The site on this DUF1569 domain-containing protein poses a problem of mixed chemistry: a binder must cover an exposed, largely hydrophobic helical stretch while accommodating a neighbouring loop with polar and charged groups.

Target sequence: MPDRRKLTFATLDDAVRDAENLFAKGYDKAGNWDLAQVCFHLAEWMRYPIEGYPQLPLVLRPVFWLVRTAASKKIRNKILTEGFQAGGRTMPQTVSEPGGNASEAVAKLKDVAERFQGHTGPIHPSPLFGPLNKGDALQLQLLHCAHHLSFLIPK

Starting minibinder, 94 residues: SDAPLFAALDDAYEYLENPDGPNPELFARIALSSVRLLVEFGYPDRAAKYIEEMKAEVEAIAKRDPRYTPEFVADFKAALDREYADSLERVRRQ

In silico complex, binder last:
């Protein structure tokens, strides 16, 4: 298995260009996801702060509420200092089936990144982190893009 | 310690990942853990409201999932009330 890349993005445009380069050149996988899955996942998480998060099943809401109330700053600060961890849990609706259309997924990521950057309205509160200002929301998105794209190695 | 909260979060992600919908044991474990945690973190009013929501929710699930038998539904509702009372007593003794 190839080693994952070390990535840092200054802007969402840089992350989109990286995904476009992976599509154009082809890539090797250091992780389990293909480019279409990565781009779909990143686009969904980038979309939620500006459009709203999916509703959680009723049974789960207190667990997520307690995490937001009691632990969210600790979790957020860890991600901001150490980045996202490999094998971390995510919402399954943000993971598409393997073998999807990579060109469409890259285009979707580009569209959502442009909409995120141009968004001037309120940022919806995260189910895990609660309210975030746009600057912090952007930093988490940049780290999230760097994390998932790092598993794809351009040829 | 936050360990019980993170254990409940792990169960919540298992719930979300189940393609056939959650089995009754996982649903009950999450619901009972949530009652206990809400009370122990100092939110007994939220726990009481959640119990009423879960009593209604288990009925709705049972209409579409035969694994949620009438006996399970009755036992689950009683278990929610017991957990609430037990958790309040534990907090009061602290």
């Amino acid at each position: 298995m190839p080693d994952r890349r070390k990535l840092t993005f200054a802007t969402l445009d840089d992350a989109v260009r990286d995904a476009e380069n992976l599509f154009a050149k082809g890539y090797d996988k250091a992780g389990n996801w293909d480019l279409a899955q990565v781009c779909f996942h990143l686009a969904e998480w980038m979309r939620y702060p500006i459009e709203g998060y999916p509703q959680l099943p009723l049974v789960l809401r207190p667990v997520f509420w307690l995490v937001r109330t009691a632990a969210s700053k600790k979790i957020r600060n860890k991600i901001l200092t150490e980045g996202f961890q490999a094998g971390g849990r995510t919402m399954p609706q943000t993971v598409s089936e393997p073998g999807g259309n990579a060109s469409e997924a890259v285009a979707k990521l580009k569209d959502v990144a442009e909409r995120f950057q141009g968004h001037t309205g309120p940022i919806h509160p995260s189910p895990l982190f609660g309210p975030l200002n746009k600057g912090d929301a952007l930093q988490l998105q940049l780290l999230h893009c760097a994390h998932h794209l790092s598993f794809l190695i351009p040829k | 310690s936050d360990a019980p909260l993170f254990a409940a979060l792990d169960d919540a992600y298992e719930y979300l990942e189940n393609p056939d919908g959650p089995n009754p044991e996982l649903f009950a474990r999450i619901a009972l853990s949530s009652v206990r945690l809400l009370v122990e973190f100092g939110y007994p009013d939220r726990a009481a409201k959640y119990i009423e929501e879960m009593k209604a929710e288990v009925e709705a699930i049972a209409k579409r999932d035969p694994r949620y038998t009438p006996e399970f539904v009755a036992d689950f509702k009683a278990a929610l009330d017991r957990e609430y009372a037990d958790s309040l007593e534990r907090v009061r003794r602290q």

Every structure and binding verdict here comes from computation rather than experiment. Each candidate is made from, and compared with, the baseline, meaning the best design so far.

## Candidate 1

Y13F/L16I/S34I alters binder helices 1 and 2. Tyr13 touches target Phe64, Arg89 and Thr90; Leu16 meets target Pro57, Leu60 and Pro92; Ser34 meets target Pro62. In this variant, predicted recognition of the target is intact, and the baseline stays. Phe13 keeps the same partners, suggesting the hydroxyl is dispensable. Ile16 trades target Pro57 for Met91, and Ile34 adds target Val63, which binder Ala8 and Leu9 lose.

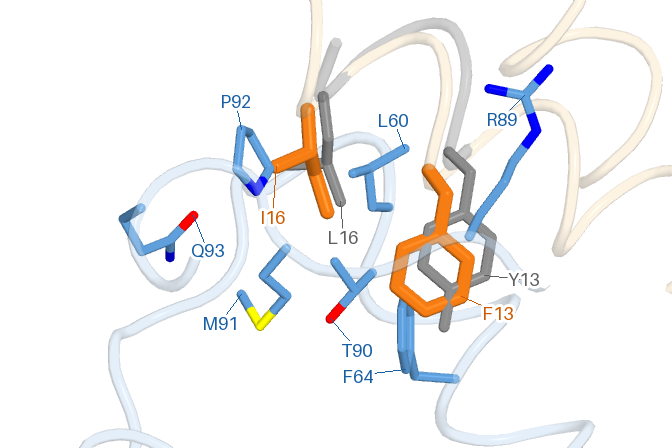
L16I and Y13F near target Leu60, Phe64, Arg89 and Pro92, with old side chains gray, new ones orange and target residues blue. Here and below, any dashes link polar atoms that lie close in one sampled model; the text goes by what most predictions agree on, which may be fewer bonds.

## Candidate 2

In D2L/L5I/F27D, helix 1's Asp2 has no steady partner, Leu5 touches target Leu66 and Val67, and helix 2's Phe27 touches target Val59. Against the baseline, predicted binding is stronger, and all three substitutions carry forward. Leu2 reaches target Ala70 and Ala71, Ile5 keeps its predecessor's partners, and Asp27 only grazes target Val59. Extended nonpolar coverage may explain the gain, though no substitution is isolated.

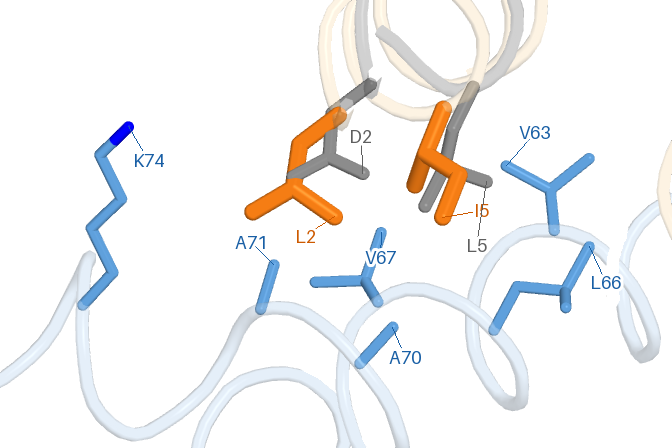
L5I and D2L beside target Leu66, Val67, Ala70 and Ala71.

## Candidate 3

A74K replaces a helix 4 alanine with no steady target contact. With it introduced, modelled affinity holds steady, and the baseline stays. Lys74 also finds no partner, presumably lying too far away.

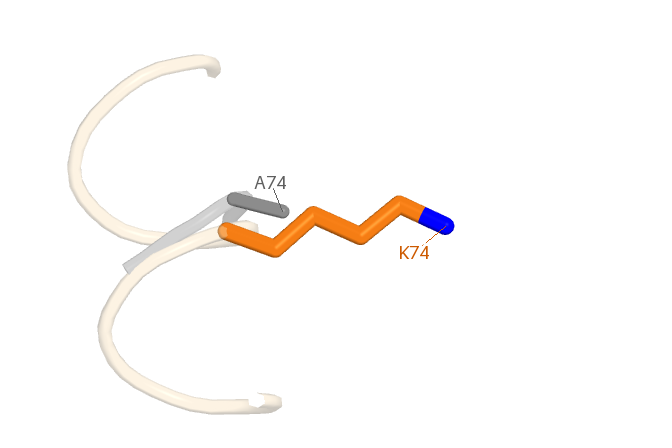
A74K, with no target residue near enough to draw.

## Candidate 4

A12G/L38V/R46Y spans three helices: Ala12 touches target Leu60, Leu38 touches target Pro62, Trp65 and Leu66, and Arg46 touches target Trp65. If the binder takes these on, engagement is expected to be enhanced, so this becomes the baseline. Gly12 and Val38 barely reach the target, while Tyr46 covers target Pro62 and Trp65, and binder Glu14 gains a salt bridge to target Arg89. An aromatic ring plausibly suits proline and tryptophan, but the gain belongs to the set.

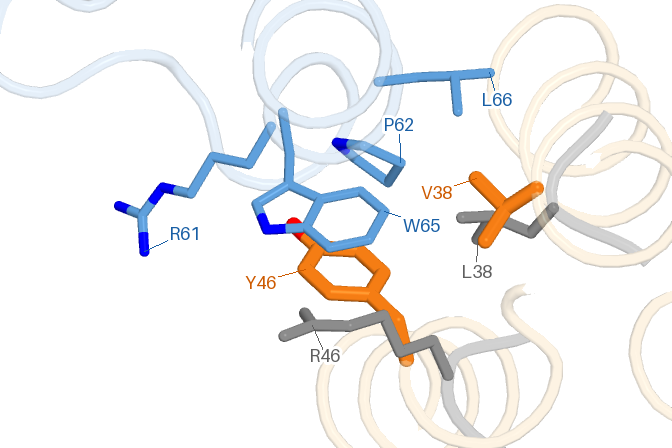
L38V and R46Y beside target Pro62, Trp65 and Leu66.

## Candidate 5

G12A restores a methyl group in helix 1, where glycine skims target Leu60. The computed verdict is neutral for binding, so Gly12 stays. Ala12 regains contact with that leucine, and the tie suggests glycine does not drive the preceding gain.

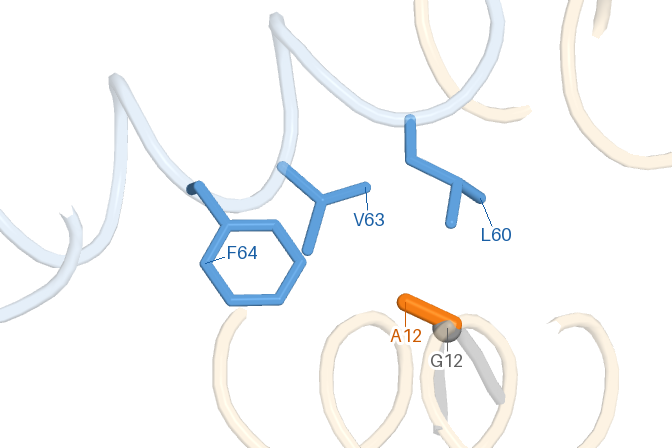
G12A near target Leu60, Val63 and Phe64.

## Candidate 6

Y13M replaces the helix 1 ring lying against target Phe64, Arg89 and Thr90. The model estimates that it diminishes binding. Met13 keeps both loop partners but misses target Phe64, so a flexible chain probably fills this space less well than a ring.

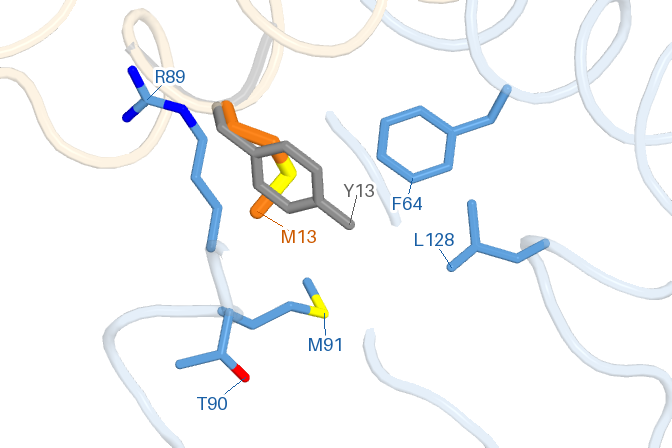
Y13M among target Phe64, Arg89 and Thr90.

## Candidate 7

Y43Q changes a binder loop tyrosine touching target Trp65, Leu66 and Thr69. Predicted recognition in this variant is about the same, and Tyr43 stays. Gln43 retains only target Trp65, and the binder's Tyr13 and Glu14 lose target Phe64 and Arg89 respectively. New contacts from binder Leu16, Ile30 and Leu37 may compensate.

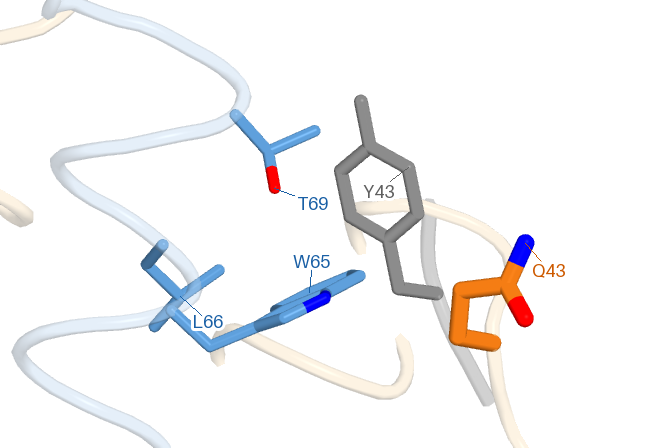
Y43Q beside target Trp65, Leu66 and Thr69.

## Candidate 8

In L9T/L37Y/Y46I, Leu9 nestles among target Val63, Phe64, Val67 and Leu128, Leu37 grazes target Leu66, and Tyr46 covers target Pro62 and Trp65. Versus the baseline, predicted binding is far weaker. The variant cannot be placed reliably, so its contacts are unknown. A small polar threonine in a hydrophobic cluster is one possible cause, alongside added bulk at 37 and the lost ring at 46.

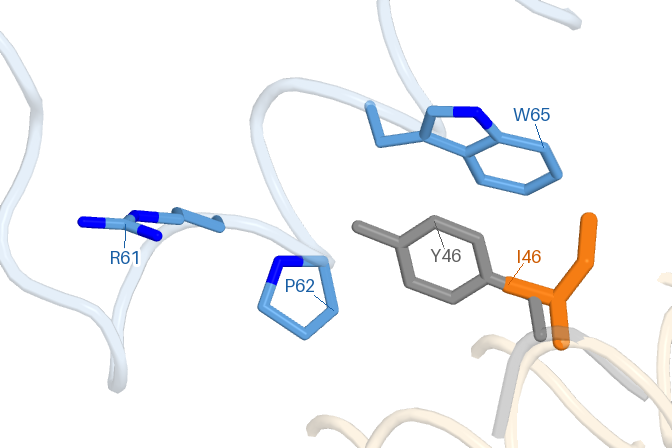
Y46I, overlaid on the earlier design's pose, near target Arg61, Pro62 and Trp65.

## Candidate 9

F6Y/E17P/Y46R changes Phe6, against target Ala71 and Ile75; Glu17, paired with target Arg89; and Tyr46, on target Pro62 and Trp65. With these introduced, predicted affinity falls sharply. Tyr6 keeps only target Ile75, Arg46 only target Trp65, and Pro17 meets target Pro92 without the salt bridge. Proline may also distort helix 1, but the causes cannot be separated.

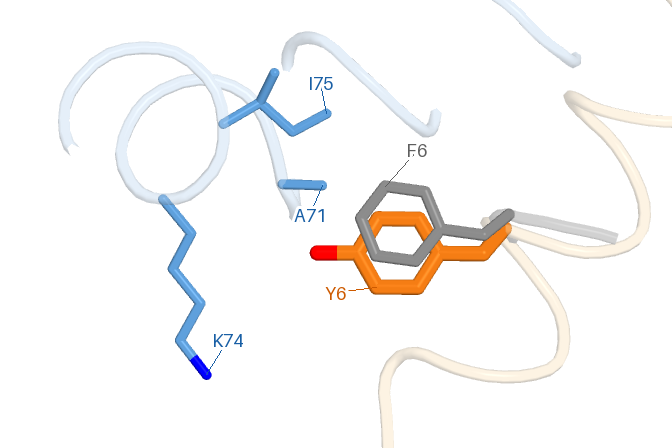
F6Y beside target Ala71, Lys74 and Ile75.

## Candidate 10

E14W/Y43F/M54F replaces Glu14, paired with target Arg89; Tyr43, on target Trp65, Leu66 and Thr69; and helix 3's Met54, on target Leu58 and Val59. With these substitutions, engagement is expected to be impaired. Both phenylalanines keep the old partners, whereas Trp14 finds none. The missing salt bridge may matter, as may contacts lost by binder Tyr50 and Glu53.

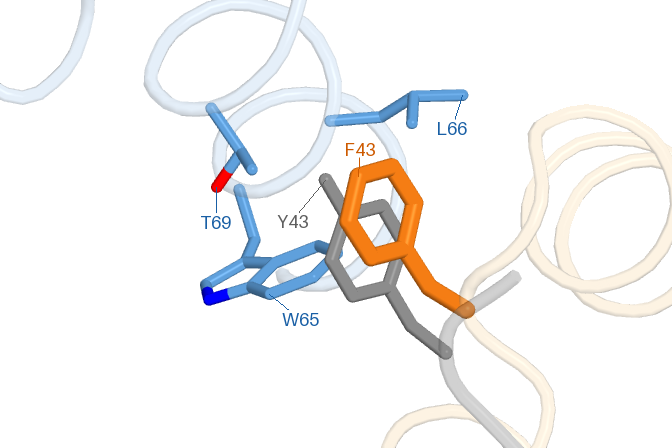
Y43F against target Trp65, Leu66 and Thr69.

## Candidate 11

V38Y/Y43F/Y46R reworks the binder residues around target Trp65, which Val38 skims and both tyrosines touch. The computed verdict is destabilizing for binding. Tyr38 contacts target Pro62, Trp65 and Leu66, but Phe43 loses target Thr69, Arg46 loses target Pro62, and binder Leu2 disengages. Bulk at 38 apparently cannot offset these losses.

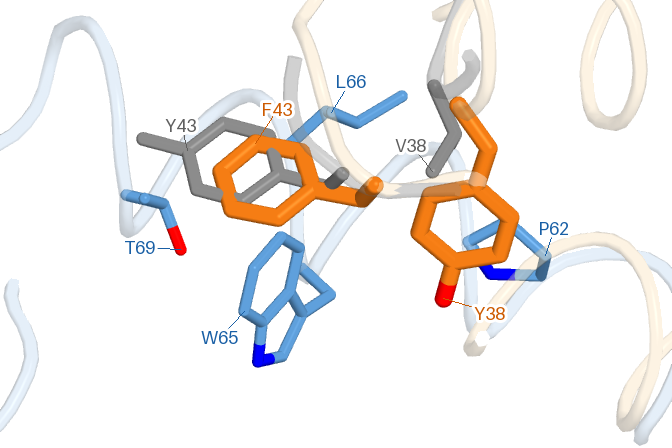
Y43F and V38Y near target Pro62, Trp65, Leu66 and Thr69.

## Candidate 12

Y13M/Y46R/A74D changes Tyr13, on target Phe64, Arg89 and Thr90; Tyr46, on target Pro62 and Trp65; and the remote Ala74. The model estimates diminished binding. Met13 again misses target Phe64, Arg46 misses target Pro62, and Asp74 has no partner. Removing both rings is the likely cause, and binder Tyr50 also loses its hydrogen bond to the target Val59 backbone.

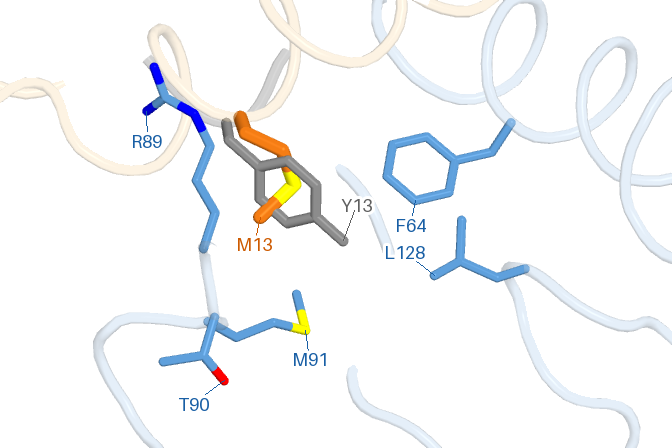
Y13M near target Phe64, Arg89 and Thr90.

## Candidate 13

E17F replaces a helix 1 glutamate paired with target Arg89. In this variant, predicted recognition is poorer. Phe17 rests on target Thr90 and Pro92, but that packing seems not to repay the lost charge pair.

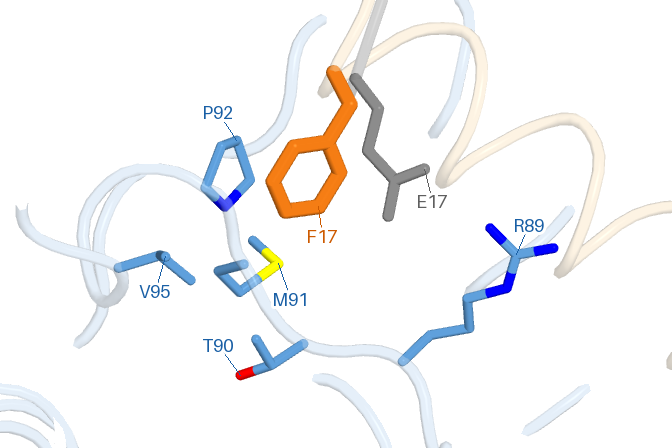
E17F beside target Arg89, Thr90 and Pro92.

## Candidate 14

D10E/Y13T/E14D surrounds target Arg89, which Asp10 grazes, Tyr13 lies against and Glu14 pairs with. Against the baseline, modelled binding is weaker. Glu10 and Asp14 both form salt bridges to that arginine, but Thr13 loses target Phe64 and Thr90. The missing ring is a plausible cause.

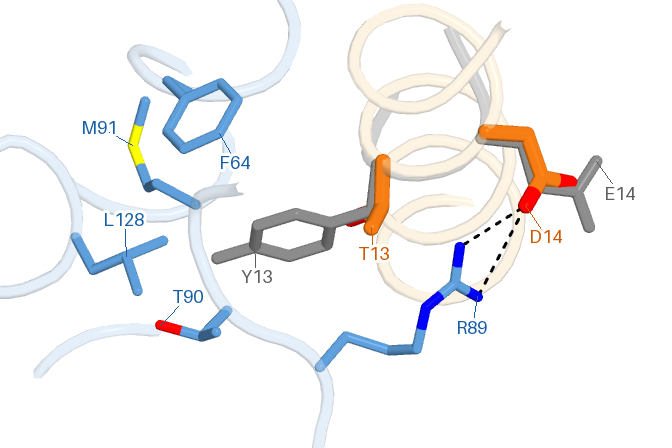
Y13T and E14D near target Phe64, Arg89 and Thr90.

## Candidate 15

E14Y exchanges a helix 1 partner of target Arg89 for an aromatic residue. With it introduced, predicted affinity falls. Tyr14 makes no steady contact, and binder Tyr13 loses target Phe64. As with tryptophan, a ring seems a poor replacement for this acid.

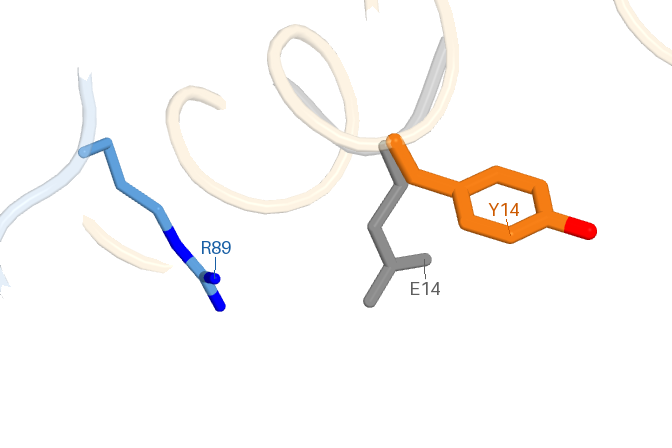
E14Y near target Arg89.

## Candidate 16

E14D shortens the same partner of target Arg89 by one methylene. If the binder takes it on, engagement is expected to be enhanced, and it joins the baseline. Asp14 keeps the salt bridge, so the contacts do not explain the gain. A shorter acid may give up less flexibility on pairing.

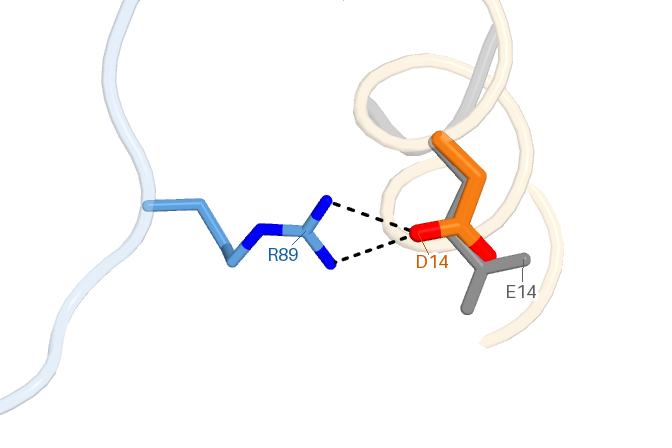
E14D near target Arg89.

## Candidate 17

F6M replaces the helix 1 ring touching target Ala71 and Ile75. The model estimates essentially unchanged binding, and Phe6 stays. Met6 retains only target Ile75, suggesting another sizeable nonpolar side chain suffices.

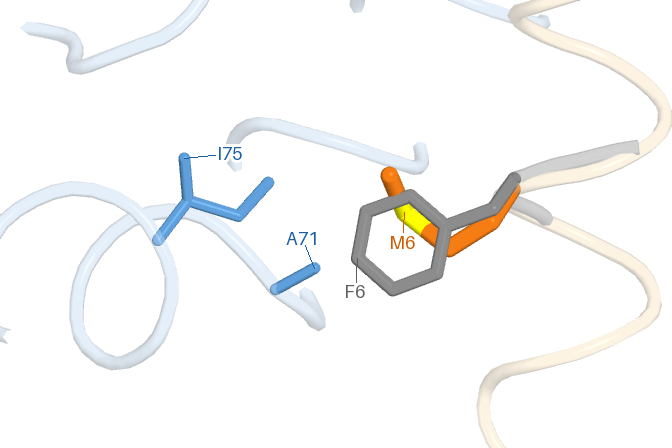
F6M beside target Ala71 and Ile75.

## What the predictions favor

The best design is candidate 16, carrying D2L/L5I/A12G/E14D/F27D/L38V/R46Y. Its interface is confidently modelled, and its predicted binding is far better than the starting design's.

Final sequence: SLAPIFAALDDGYDYLENPDGPNPELDARIALSSVRLVVEFGYPDYAAKYIEEMKAEVEAIAKRDPRYTPEFVADFKAALDREYADSLERVRRQ

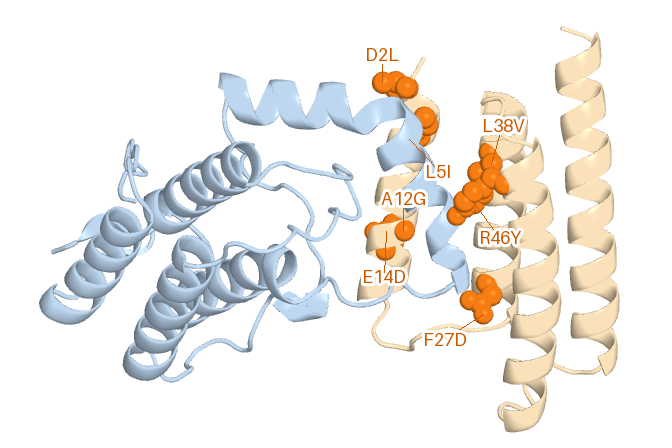
The final complex, with the target pale blue, the binder pale orange and side chains that differ from the start as orange spheres.

The predictions favor a broad nonpolar face against the target's helical stretch. Binder Leu2, Ile5, Phe6, Leu9, Tyr15 and Leu16 supply it from helix 1, while Tyr50 and Met54 meet target Leu58 and Val59. An aromatic ring is preferred at binder position 13, between target Phe64 and Arg89. A ring probably also suits position 46, over target Pro62 and Trp65, although that position never changes alone.

Target Arg89 calls for acids, supplied by binder Asp10, Asp14 and Glu17, with aspartate preferred over glutamate at 14. The binder tolerates Met6, Ala12, Gln43 or Lys74. The predictions argue against trading the acids at 14 and 17 for rings or removing the ring at 13. Threonine at 9 and proline at 17 also warrant caution, though both appear only alongside other substitutions.